Biochemist: How does an antibody grip a surface where leucine, tryptophan and phenylalanine lie among glutamates and arginines? It has to cover the greasy groups without stranding the charges away from water. Our target is a DUF433 domain-containing protein from Jiangella.

Its sequence is: MCVCHPWHTEGVNGFDRITIEPGKMGGQPCIRGHRLTVEHLLRLIGAGWSLEQVQEEFPFIEAADLQQAIAYASFSVREFHLPVKQSA

The starting antibody Fv is: VH: EVQLVESGGGLVQPGGSLRLSCAASGYTFSDHTINWVRQAPGKGLEWVGWISTRTGRPTYAADFKRRFTFSLDTSKSTAYLQMNSLRAEDTAVYYCAKLLQYEEESNVLLSVWGQGTLVTVSS VL: DIQLTQSPSSLSASVGDRVTITCSASQDNVYVVNWYQQKPGKAPKVLIYFINELASGVPSRFSGSGSGTDFTLTISSLQPEDFATYYCQQLNSRPYTFGQGTKVEIK

This is the structural model for those sequences.
């Protein structure tokens, strides 16, 4: 996988459904140029939304978009770890 | 521009029925949900339910399941709220809303509310 | 059902004050919260969606934050036009409940 020059942002290498555009959603990764970030999509899923429920509000979403959003997040976890609460 | 307009409110006796309309314009009606929210005089907002304009599938908050029915007329880009067995506590302004509206042309998320229609349940 | 409790129920503040309104959920893992402003006789207007995303056309003095169970709407410098009632709403799970509202009065 190649990390490409910024003007190749229509898809991140290996994630052709993830786009990063300056000035769109604060430069966050979005789904295929739409104003829905990977973060927001995963928040909906984490809240218990089904793909069908997501599609009711965001009809452009496809199953492959969710699969890539999850893979993209998984890749990001390899590169960066946020602090979590320690067990009491 | 995206607009929602409610109509059909009015004065009705306890036990009566009333049908509210929510006419939509400025977007593709079948691609989104329509929520119904009400507000009694001097009170807070209460979610009544929603209907998928794509599938016609409704979901109701528990207090309304037995007395309220959502429906659609997609040829008129209109959602309906049928209220039956009305009670004094159903007196409220009724809104229809798109709570998470994707606007395809500008690629932004919006929340669009109608101006509301007043239902008064009184003898 | 997820219940949302707003605090305070009402407040009075002066123009220029920093105002903070909190919204507490009855269960953890709430990821989808909107904030609304409602002026008397008007429909609610969205200010914030997804906890911290400012809606189009909303002044930058408004901001949202929080996670889990506790969410905050902040007005950094209160203006006369900010007299209104503010509501939080969760869209985590149906029913999509609202907080009871916070009335902001300007002296």
């Amino acid at each position: 996988m190649c990390v490409c020059h910024p003007w190749h942002t229509e898809g991140v290498n290996g994630f052709d459904r993830i786009t990063i555009e300056p000035g769109k959603m604060g430069g966050q990764p979005c789904i295929r140029g739409h104003r829905l970030t990977v973060e927001h999509l995963l928040r909906l899923i984490g809240a218990g939304w089904s793909l069908e429920q997501v599609q009711e509000e965001f009809p452009f979403i496809e199953a492959a978009d969710l699969q890539q959003a999850i893979a993209y997040a998984s890749f990001s976890v390899r590169e960066f770890h946020l602090p979590v609460k320690q067990s009491a | 521009e995206v607009q929602l307009v409610e109509s059909g409110g009015g004065l009705v006796q306890p036990g009566g029925s009333l049908r509210l309309s929510c006419a939509a314009s400025g977007y593709t009606f079948s691609d989104h949900t329509i929520n119904w929210v009400r507000q009694a005089p001097g009170k807070g907002l209460e979610w009544v339910g929603w209907i998928s304009t794509r599938t016609g599938r409704p979901t109701y908050a528990a207090d309304f399941k037995r007395r309220f029915t959502f429906s659609l007329d997609t040829s008129k880009s209109t959602a309906y709220l049928q209220m039956n067995s009305l009670r004094a506590e159903d007196t409220a302004v009724y809104y229809c809303a798109k709570l998470l509206q994707y606007e395809e042309e500008s690629n932004v998320l919006l929340s669009v509310w109608g101006q509301g229609t007043l239902v008064t349940v009184s003898s | 059902d997820i219940q949302l409790t707003q605090s305070p129920s009402s407040l009075s503040a002066s123009v220029g004050d920093r105002v903070t309104i909190t919204c507490s959920a009855s269960q953890d893992n709430v990821y989808v919260v909107n904030w609304y402003q409602q002026k008397p006789g008007k429909a609610p207007k969205v200010l914030i969606y997804f906890i911290n995303e400012l809606a189009s056309g909303v002044p930058s003095r408004f901001s949202g934050s929080g996670s889990g169970t506790d969410f905050t709407l902040t007005i950094s410098s209160l203006q006369p036009e900010d007299f209104a009632t503010y509501y939080c709403q969760q869209l985590n799970s149906r029913p999509y409940t609202f907080g009871q509202g916070t009335k902001v009065e300007i002296k």

Structural biologist: Every structure and binding effect we discuss comes from computation, with nothing measured. Numbering runs sequentially along each chain, and each mutant is compared with the baseline, the best design so far.

Biochemist: What does heavy-chain Q101F do?

Structural biologist: Predicted binding is improved, so this becomes the baseline. Neither glutamine nor phenylalanine at this CDR-H3 position keeps steady contact with the target. Elsewhere, heavy-chain Arg54 gains a salt bridge to target Glu56, and heavy-chain Asn107 a hydrogen bond to the target's Gly33 backbone. The effect may be indirect, through loop shape.

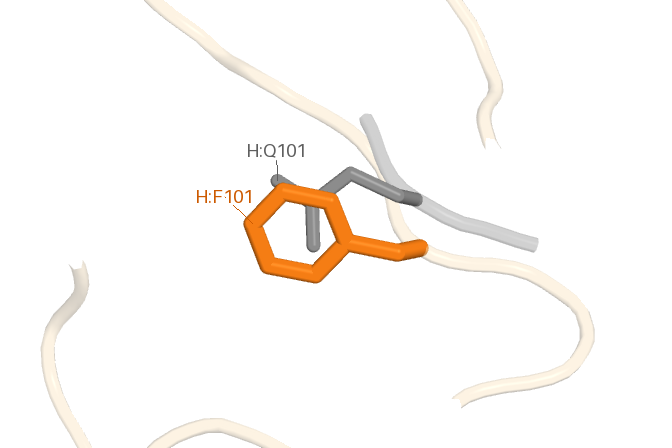
Heavy-chain Q101F has its old side chain in gray and its new one in orange, with no target residue, blue in other close-ups, near enough to draw. Here and below, any dashes link polar atoms that lie close in one sampled model; the description keeps to bonds found in a majority of the models.

Biochemist: And heavy-chain D31K and T55S with light-chain Y96R?

Structural biologist: The modelled interaction gets stronger, and all three are kept. In CDR-L3, Tyr96 only grazes the target, whereas Arg96 forms a salt bridge with target Glu57. Heavy-chain residue 31 still rests against target Pro59, residue 55 stays marginal, and heavy-chain Arg54 loses its salt bridge. Added positive charge plausibly suits this acidic stretch, though no change is isolated.

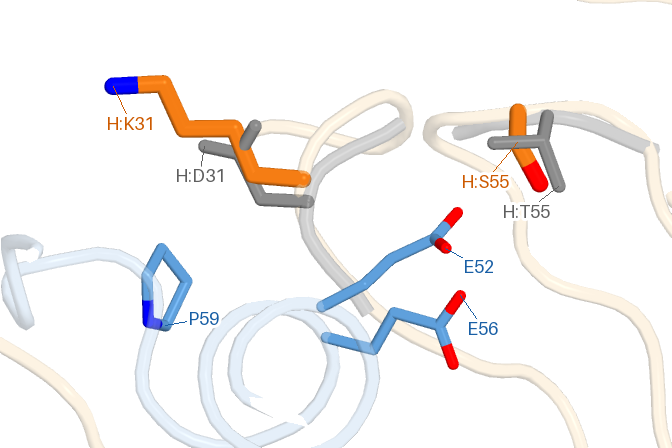
Heavy-chain D31K and T55S appear with target Glu52, Glu56 and Pro59.

Biochemist: What about heavy-chain I34M with light-chain V33L and N52D?

Structural biologist: Predicted binding is essentially unchanged, so the baseline stands. These positions lie in CDR-H1, CDR-L1 and CDR-L2, but none steadily touches the target before or after.

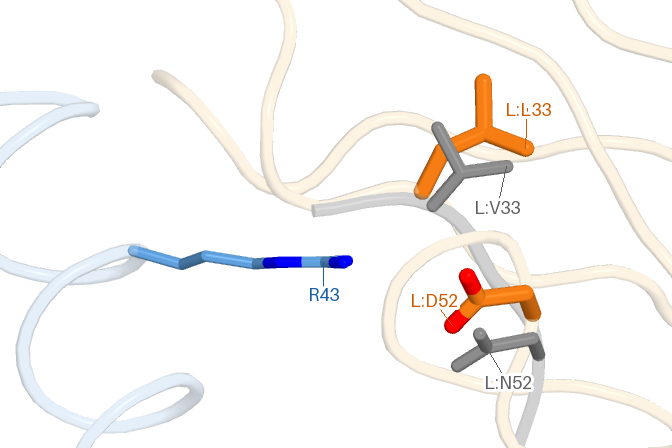
Light-chain N52D and V33L appear with target Arg43.

Biochemist: How do light-chain Y31R, I51F and N92S fare?

Structural biologist: Predicted binding is weaker, and they are dropped. Tyr31 in CDR-L1 lies across target Arg43, Gly46 and Ala47; arginine offers only a backbone hydrogen bond and brings like charges close. In CDR-L3, Ser92 gives up asparagine's hold on target Ala47 and Trp49. Light-chain Phe51 does settle against target Arg43, apparently without making up the losses.

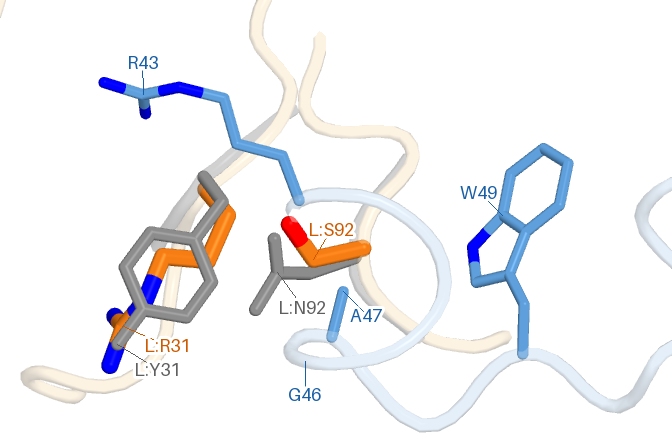
Light-chain Y31R and N92S are shown with target Arg43, Gly46, Ala47 and Trp49.

Biochemist: Heavy-chain T33S with E103D?

Structural biologist: The modelled interaction stays about the same, and neither is kept. Ser33 in CDR-H1 hydrogen-bonds to target Glu56 and Glu57, which threonine only brushes, but such bonds may merely replace bonds to water. Position 103 in CDR-H3 has no steady contact either way.

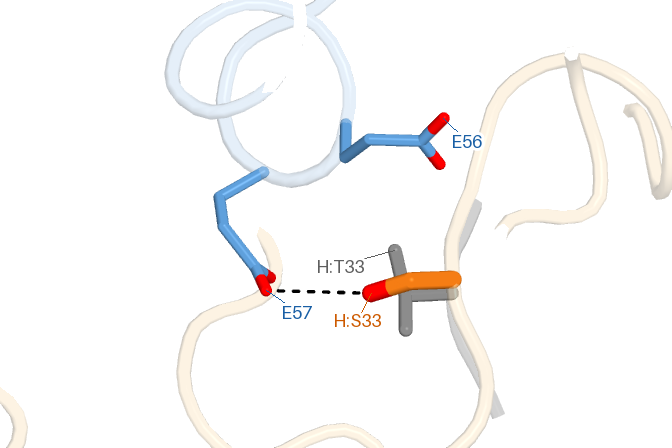
Heavy-chain T33S is shown with target Glu56 and Glu57.

Biochemist: And heavy-chain T33S with light-chain V33L?

Structural biologist: Predicted binding holds level, leaving the baseline in place. The serine again bonds to target Glu57, while the leucine, like valine, finds no steady target partner.

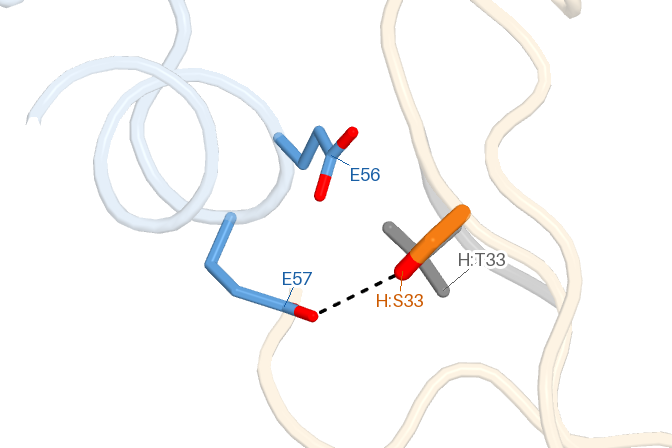
Target Glu56 and Glu57 accompany heavy-chain T33S.

Biochemist: What happens with heavy-chain T33R and light-chain V32T?

Structural biologist: Predicted binding is greatly reduced, and both are discarded. The arginine makes salt bridges to target Glu56 and Glu57, yet heavy-chain Lys31 leaves target Pro59 and heavy-chain Tyr102 leaves target Arg35. In CDR-L1, polar threonine largely loses valine's contact with target Leu44. Arginine's bulk, the lost hydrophobic contact, or both could outweigh the new charge pairs.

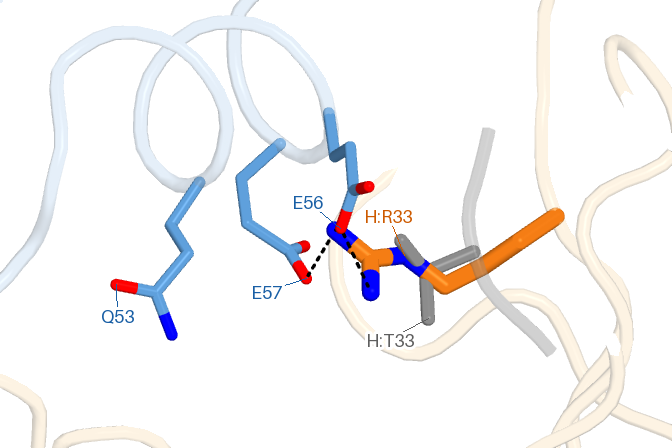
Heavy-chain T33R appears with target Gln53, Glu56 and Glu57.

Biochemist: What does heavy-chain T33S do alone?

Structural biologist: It leaves predicted binding about the same, so the baseline retains threonine. Serine's hydrogen bond to target Glu57 brings no evident advantage here.

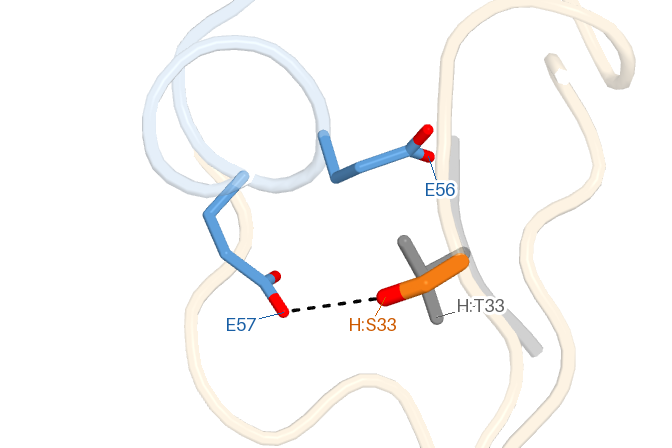
Heavy-chain T33S is drawn beside target Glu56 and Glu57.

Biochemist: How about light-chain Y31Q and F50Q?

Structural biologist: The modelled interaction gets far weaker, and the mutant is set aside. In the baseline, light-chain Tyr31 covers target Arg43, Gly46 and Ala47, while Phe50 in CDR-L2 meets target His40, Leu44 and Phe58. Glutamines probably cannot replace those broad rings, but the mutant cannot be placed reliably enough to describe its contacts.

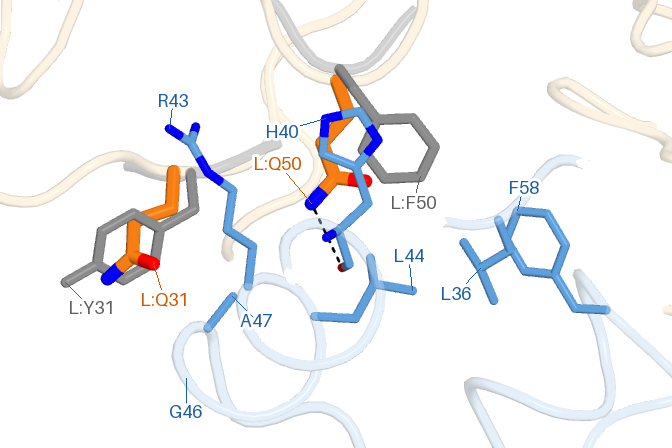
Light-chain F50Q and Y31Q appear with target residues including His40, Arg43, Leu44, Ala47 and Phe58.

Biochemist: And heavy-chain S52Y with light-chain N92R?

Structural biologist: Predicted binding is much weaker, so neither stays. In the baseline, Ser52 in CDR-H2 hydrogen-bonds to target Glu56, and light-chain Asn92 fits beside target Ala47 and Trp49. Larger replacements may crowd these spots, although without a trustworthy bound arrangement that is a guess.

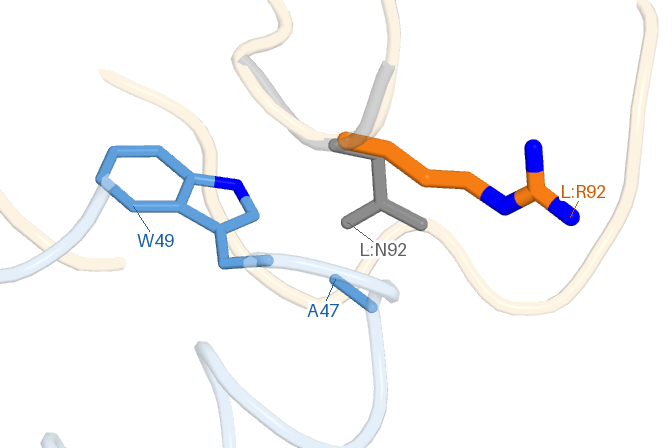
Light-chain N92R is shown with target Ala47 and Trp49.

Biochemist: What about light-chain N92H alone?

Structural biologist: Predicted binding is reduced, and asparagine remains. Histidine preserves the contacts with target Ala47 and Trp49, so those don't explain it. Elsewhere, light-chain Arg94 gains a salt bridge to target Glu56, but hydrogen bonds vanish between heavy-chain Ser52 and that glutamate, and between the light-chain Phe50 backbone and target Arg43. The ring may subtly disturb the wider fit.

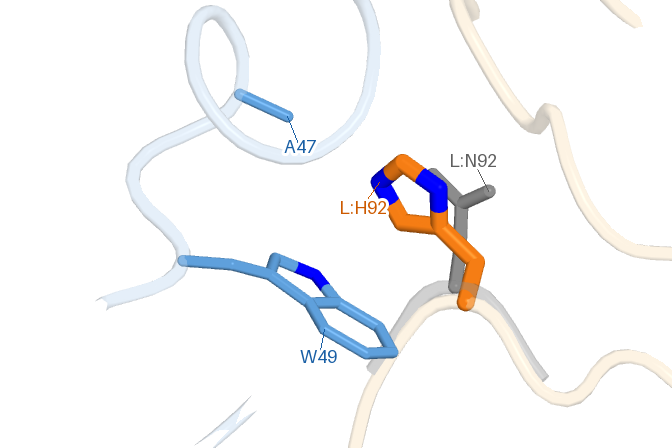
Light-chain N92H appears with target Ala47 and Trp49, the old binder superimposed on the new pose.

Biochemist: How do heavy-chain T53A, P58T and N107Q fare?

Structural biologist: Predicted binding is stronger, making this the baseline. Gln107 in CDR-H3 keeps contact with target Gly33 and Arg35 and gains a hydrogen bond to target Lys24, perhaps through its extra length. The two CDR-H2 positions have no steady target contact, though nearby heavy-chain Ser55 now bonds to target Glu56. Any of the three could contribute.

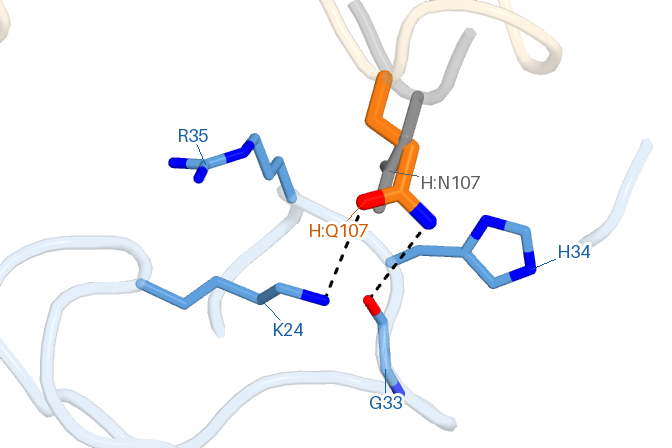
Heavy-chain N107Q is shown with target Lys24, Gly33, His34 and Arg35.

Biochemist: Heavy-chain S55A with Y102T?

Structural biologist: The modelled interaction gets weaker, and both are dropped. Tyr102 in CDR-H3 lies against target Phe58 and Phe60 while hydrogen-bonding to target His34 and the Arg35 backbone. Threonine retains only the phenylalanine contacts. Alanine cannot make serine's bond to target Glu56, and heavy-chain Gln107 loses its hydrogen bonds too. That thinner polar network probably outweighs a new salt bridge from heavy-chain Arg57 to target Glu56.

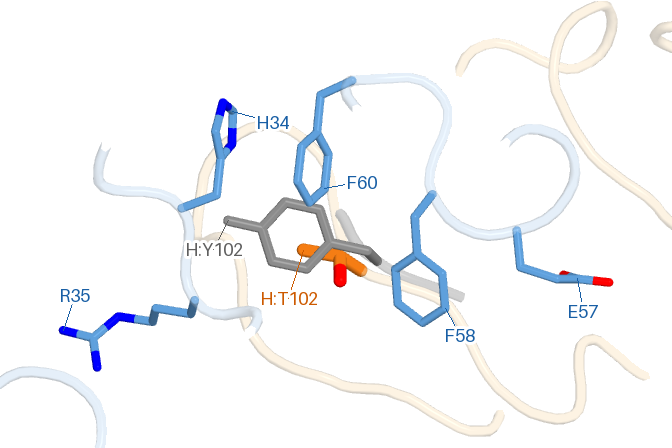
Heavy-chain Y102T appears with target His34, Arg35, Glu57, Phe58 and Phe60.

Biochemist: What do heavy-chain S52H and L100R do?

Structural biologist: They sharply reduce predicted binding and are not kept. Arg100 in CDR-H3 pairs with target Glu57, where leucine makes only light contact, but His52 loses serine's hydrogen bond to target Glu56. The antibody shifts, and CDR-H1 loses contacts with target Pro59 and Glu56. The larger side chains seem to cost more in fit than the salt bridge returns.

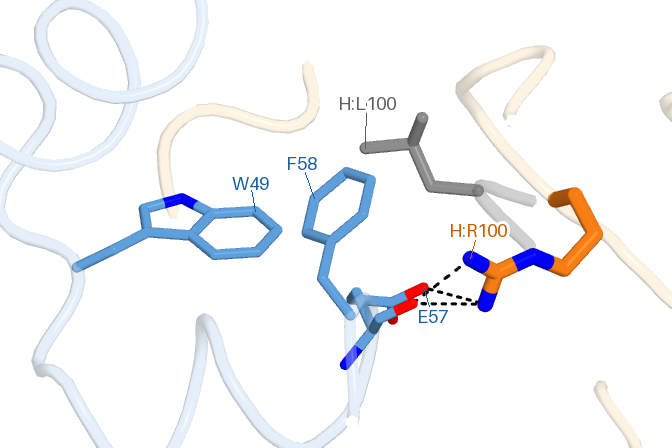
Heavy-chain L100R is drawn with target Trp49, Glu57 and Phe58.

Biochemist: And heavy-chain L110K?

Structural biologist: Predicted binding is about the same, so leucine stays. Neither side chain at this CDR-H3 position steadily engages the target.

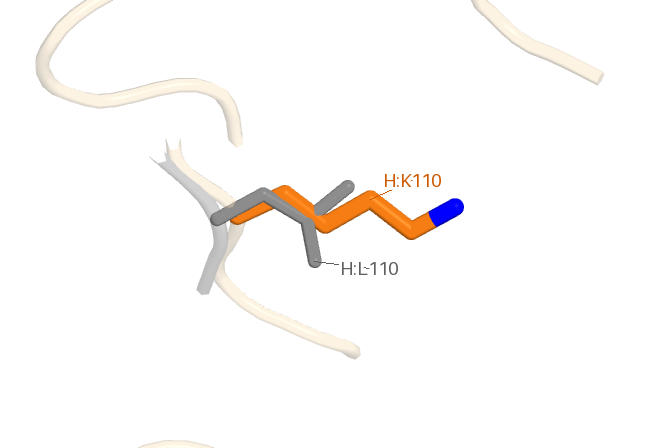
Heavy-chain L110K is shown with no target residue near enough to draw.

Biochemist: What about heavy-chain Q107D with light-chain Y31L?

Structural biologist: The modelled interaction is effectively unchanged, and the baseline holds. Aspartate forms salt bridges with target Lys24 and Arg35 but lacks glutamine's bond to target Gly33. Leucine still covers target Arg43 and Gly46, though no longer Ala47. Each change may be tolerated, or a gain may cancel a loss.

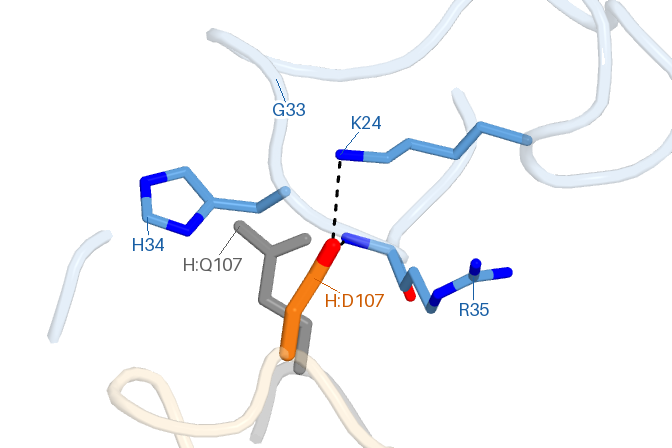
Heavy-chain Q107D appears with target Lys24, Gly33, His34 and Arg35.

Biochemist: How does heavy-chain T33S fare with light-chain P95N?

Structural biologist: Predicted binding is improved, and both enter the baseline. Serine keeps the bond to target Glu57 that threonine makes by this stage, and position 95 in CDR-L3 has no steady contact either way. Around them, heavy-chain Lys98 replaces light-chain Arg96 as salt-bridge partner of target Glu57, and heavy-chain Trp50 and Leu100 settle against target Gln53 and Trp49, respectively. Light-chain Phe50 and Asn92 lose backbone hydrogen bonds. Removing proline may let the interface resettle, but P95N never appears alone, and T33S is neutral alone only in an earlier baseline.

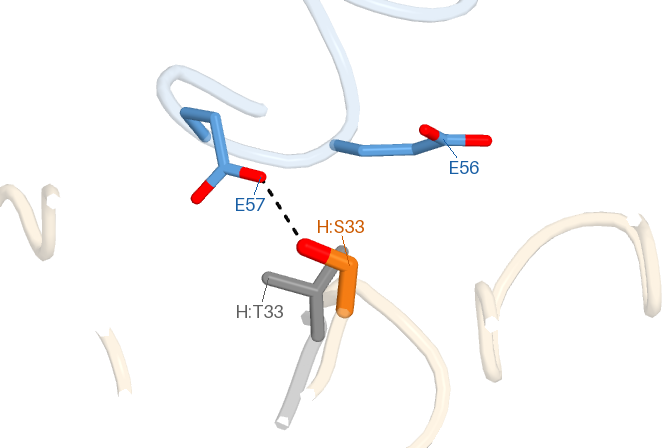
Heavy-chain T33S is shown beside target Glu56 and Glu57.

Biochemist: And heavy-chain L110K on this baseline?

Structural biologist: There is no clear difference in predicted binding, so it is left out. The position still lacks a steady target contact, although heavy-chain Lys31 slips off target Pro59.

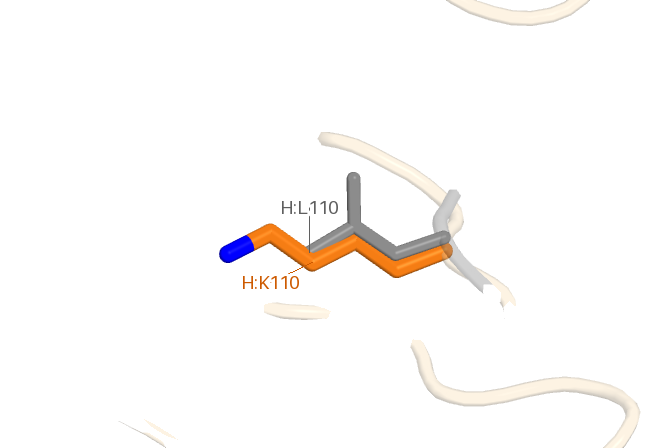
Heavy-chain L110K appears without any target residue close enough to draw.

Biochemist: Which design is best overall?

Structural biologist: The one carrying heavy-chain D31K, T33S, T53A, T55S, P58T, Q101F and N107Q with light-chain P95N and Y96R. Its predicted binding is far stronger than the starting design's, and its interface is modelled with confidence.

Its sequence is: VH: EVQLVESGGGLVQPGGSLRLSCAASGYTFSKHSINWVRQAPGKGLEWVGWISARSGRTTYAADFKRRFTFSLDTSKSTAYLQMNSLRAEDTAVYYCAKLLFYEEESQVLLSVWGQGTLVTVSS VL: DIQLTQSPSSLSASVGDRVTITCSASQDNVYVVNWYQQKPGKAPKVLIYFINELASGVPSRFSGSGSGTDFTLTISSLQPEDFATYYCQQLNSRNRTFGQGTKVEIK

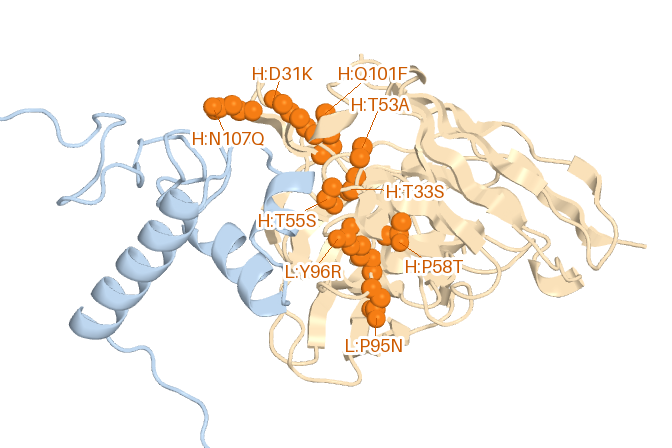
The final complex shows the target in pale blue, the binder in pale orange and side chains that differ from the start as orange spheres.

Biochemist: So what does this target want from a binder?

Structural biologist: The predictions favor hydrophobic cover for the target helix spanning His40 to Ala47: light-chain Phe50, Val32, and tyrosine or possibly leucine at 31. They favor heavy-chain Tyr102, whose ring and hydroxyl suit the mixed surface around target His34, Phe58 and Phe60, and a polar partner for target Lys24 and Arg35 at heavy-chain 107. Near target Glu56 and Glu57, they favor small hydroxyl side chains at heavy-chain 33 and 52, with positive charge nearby. At light-chain 92, they prefer asparagine.

They disfavor polar replacements for the contacting aromatics, bulk at heavy-chain 52, and arginine at heavy-chain 33 or 100, even when it makes a salt bridge. Most of these preferences are inferred from combined changes, but together they favor adding polar contacts only where the surrounding fit survives.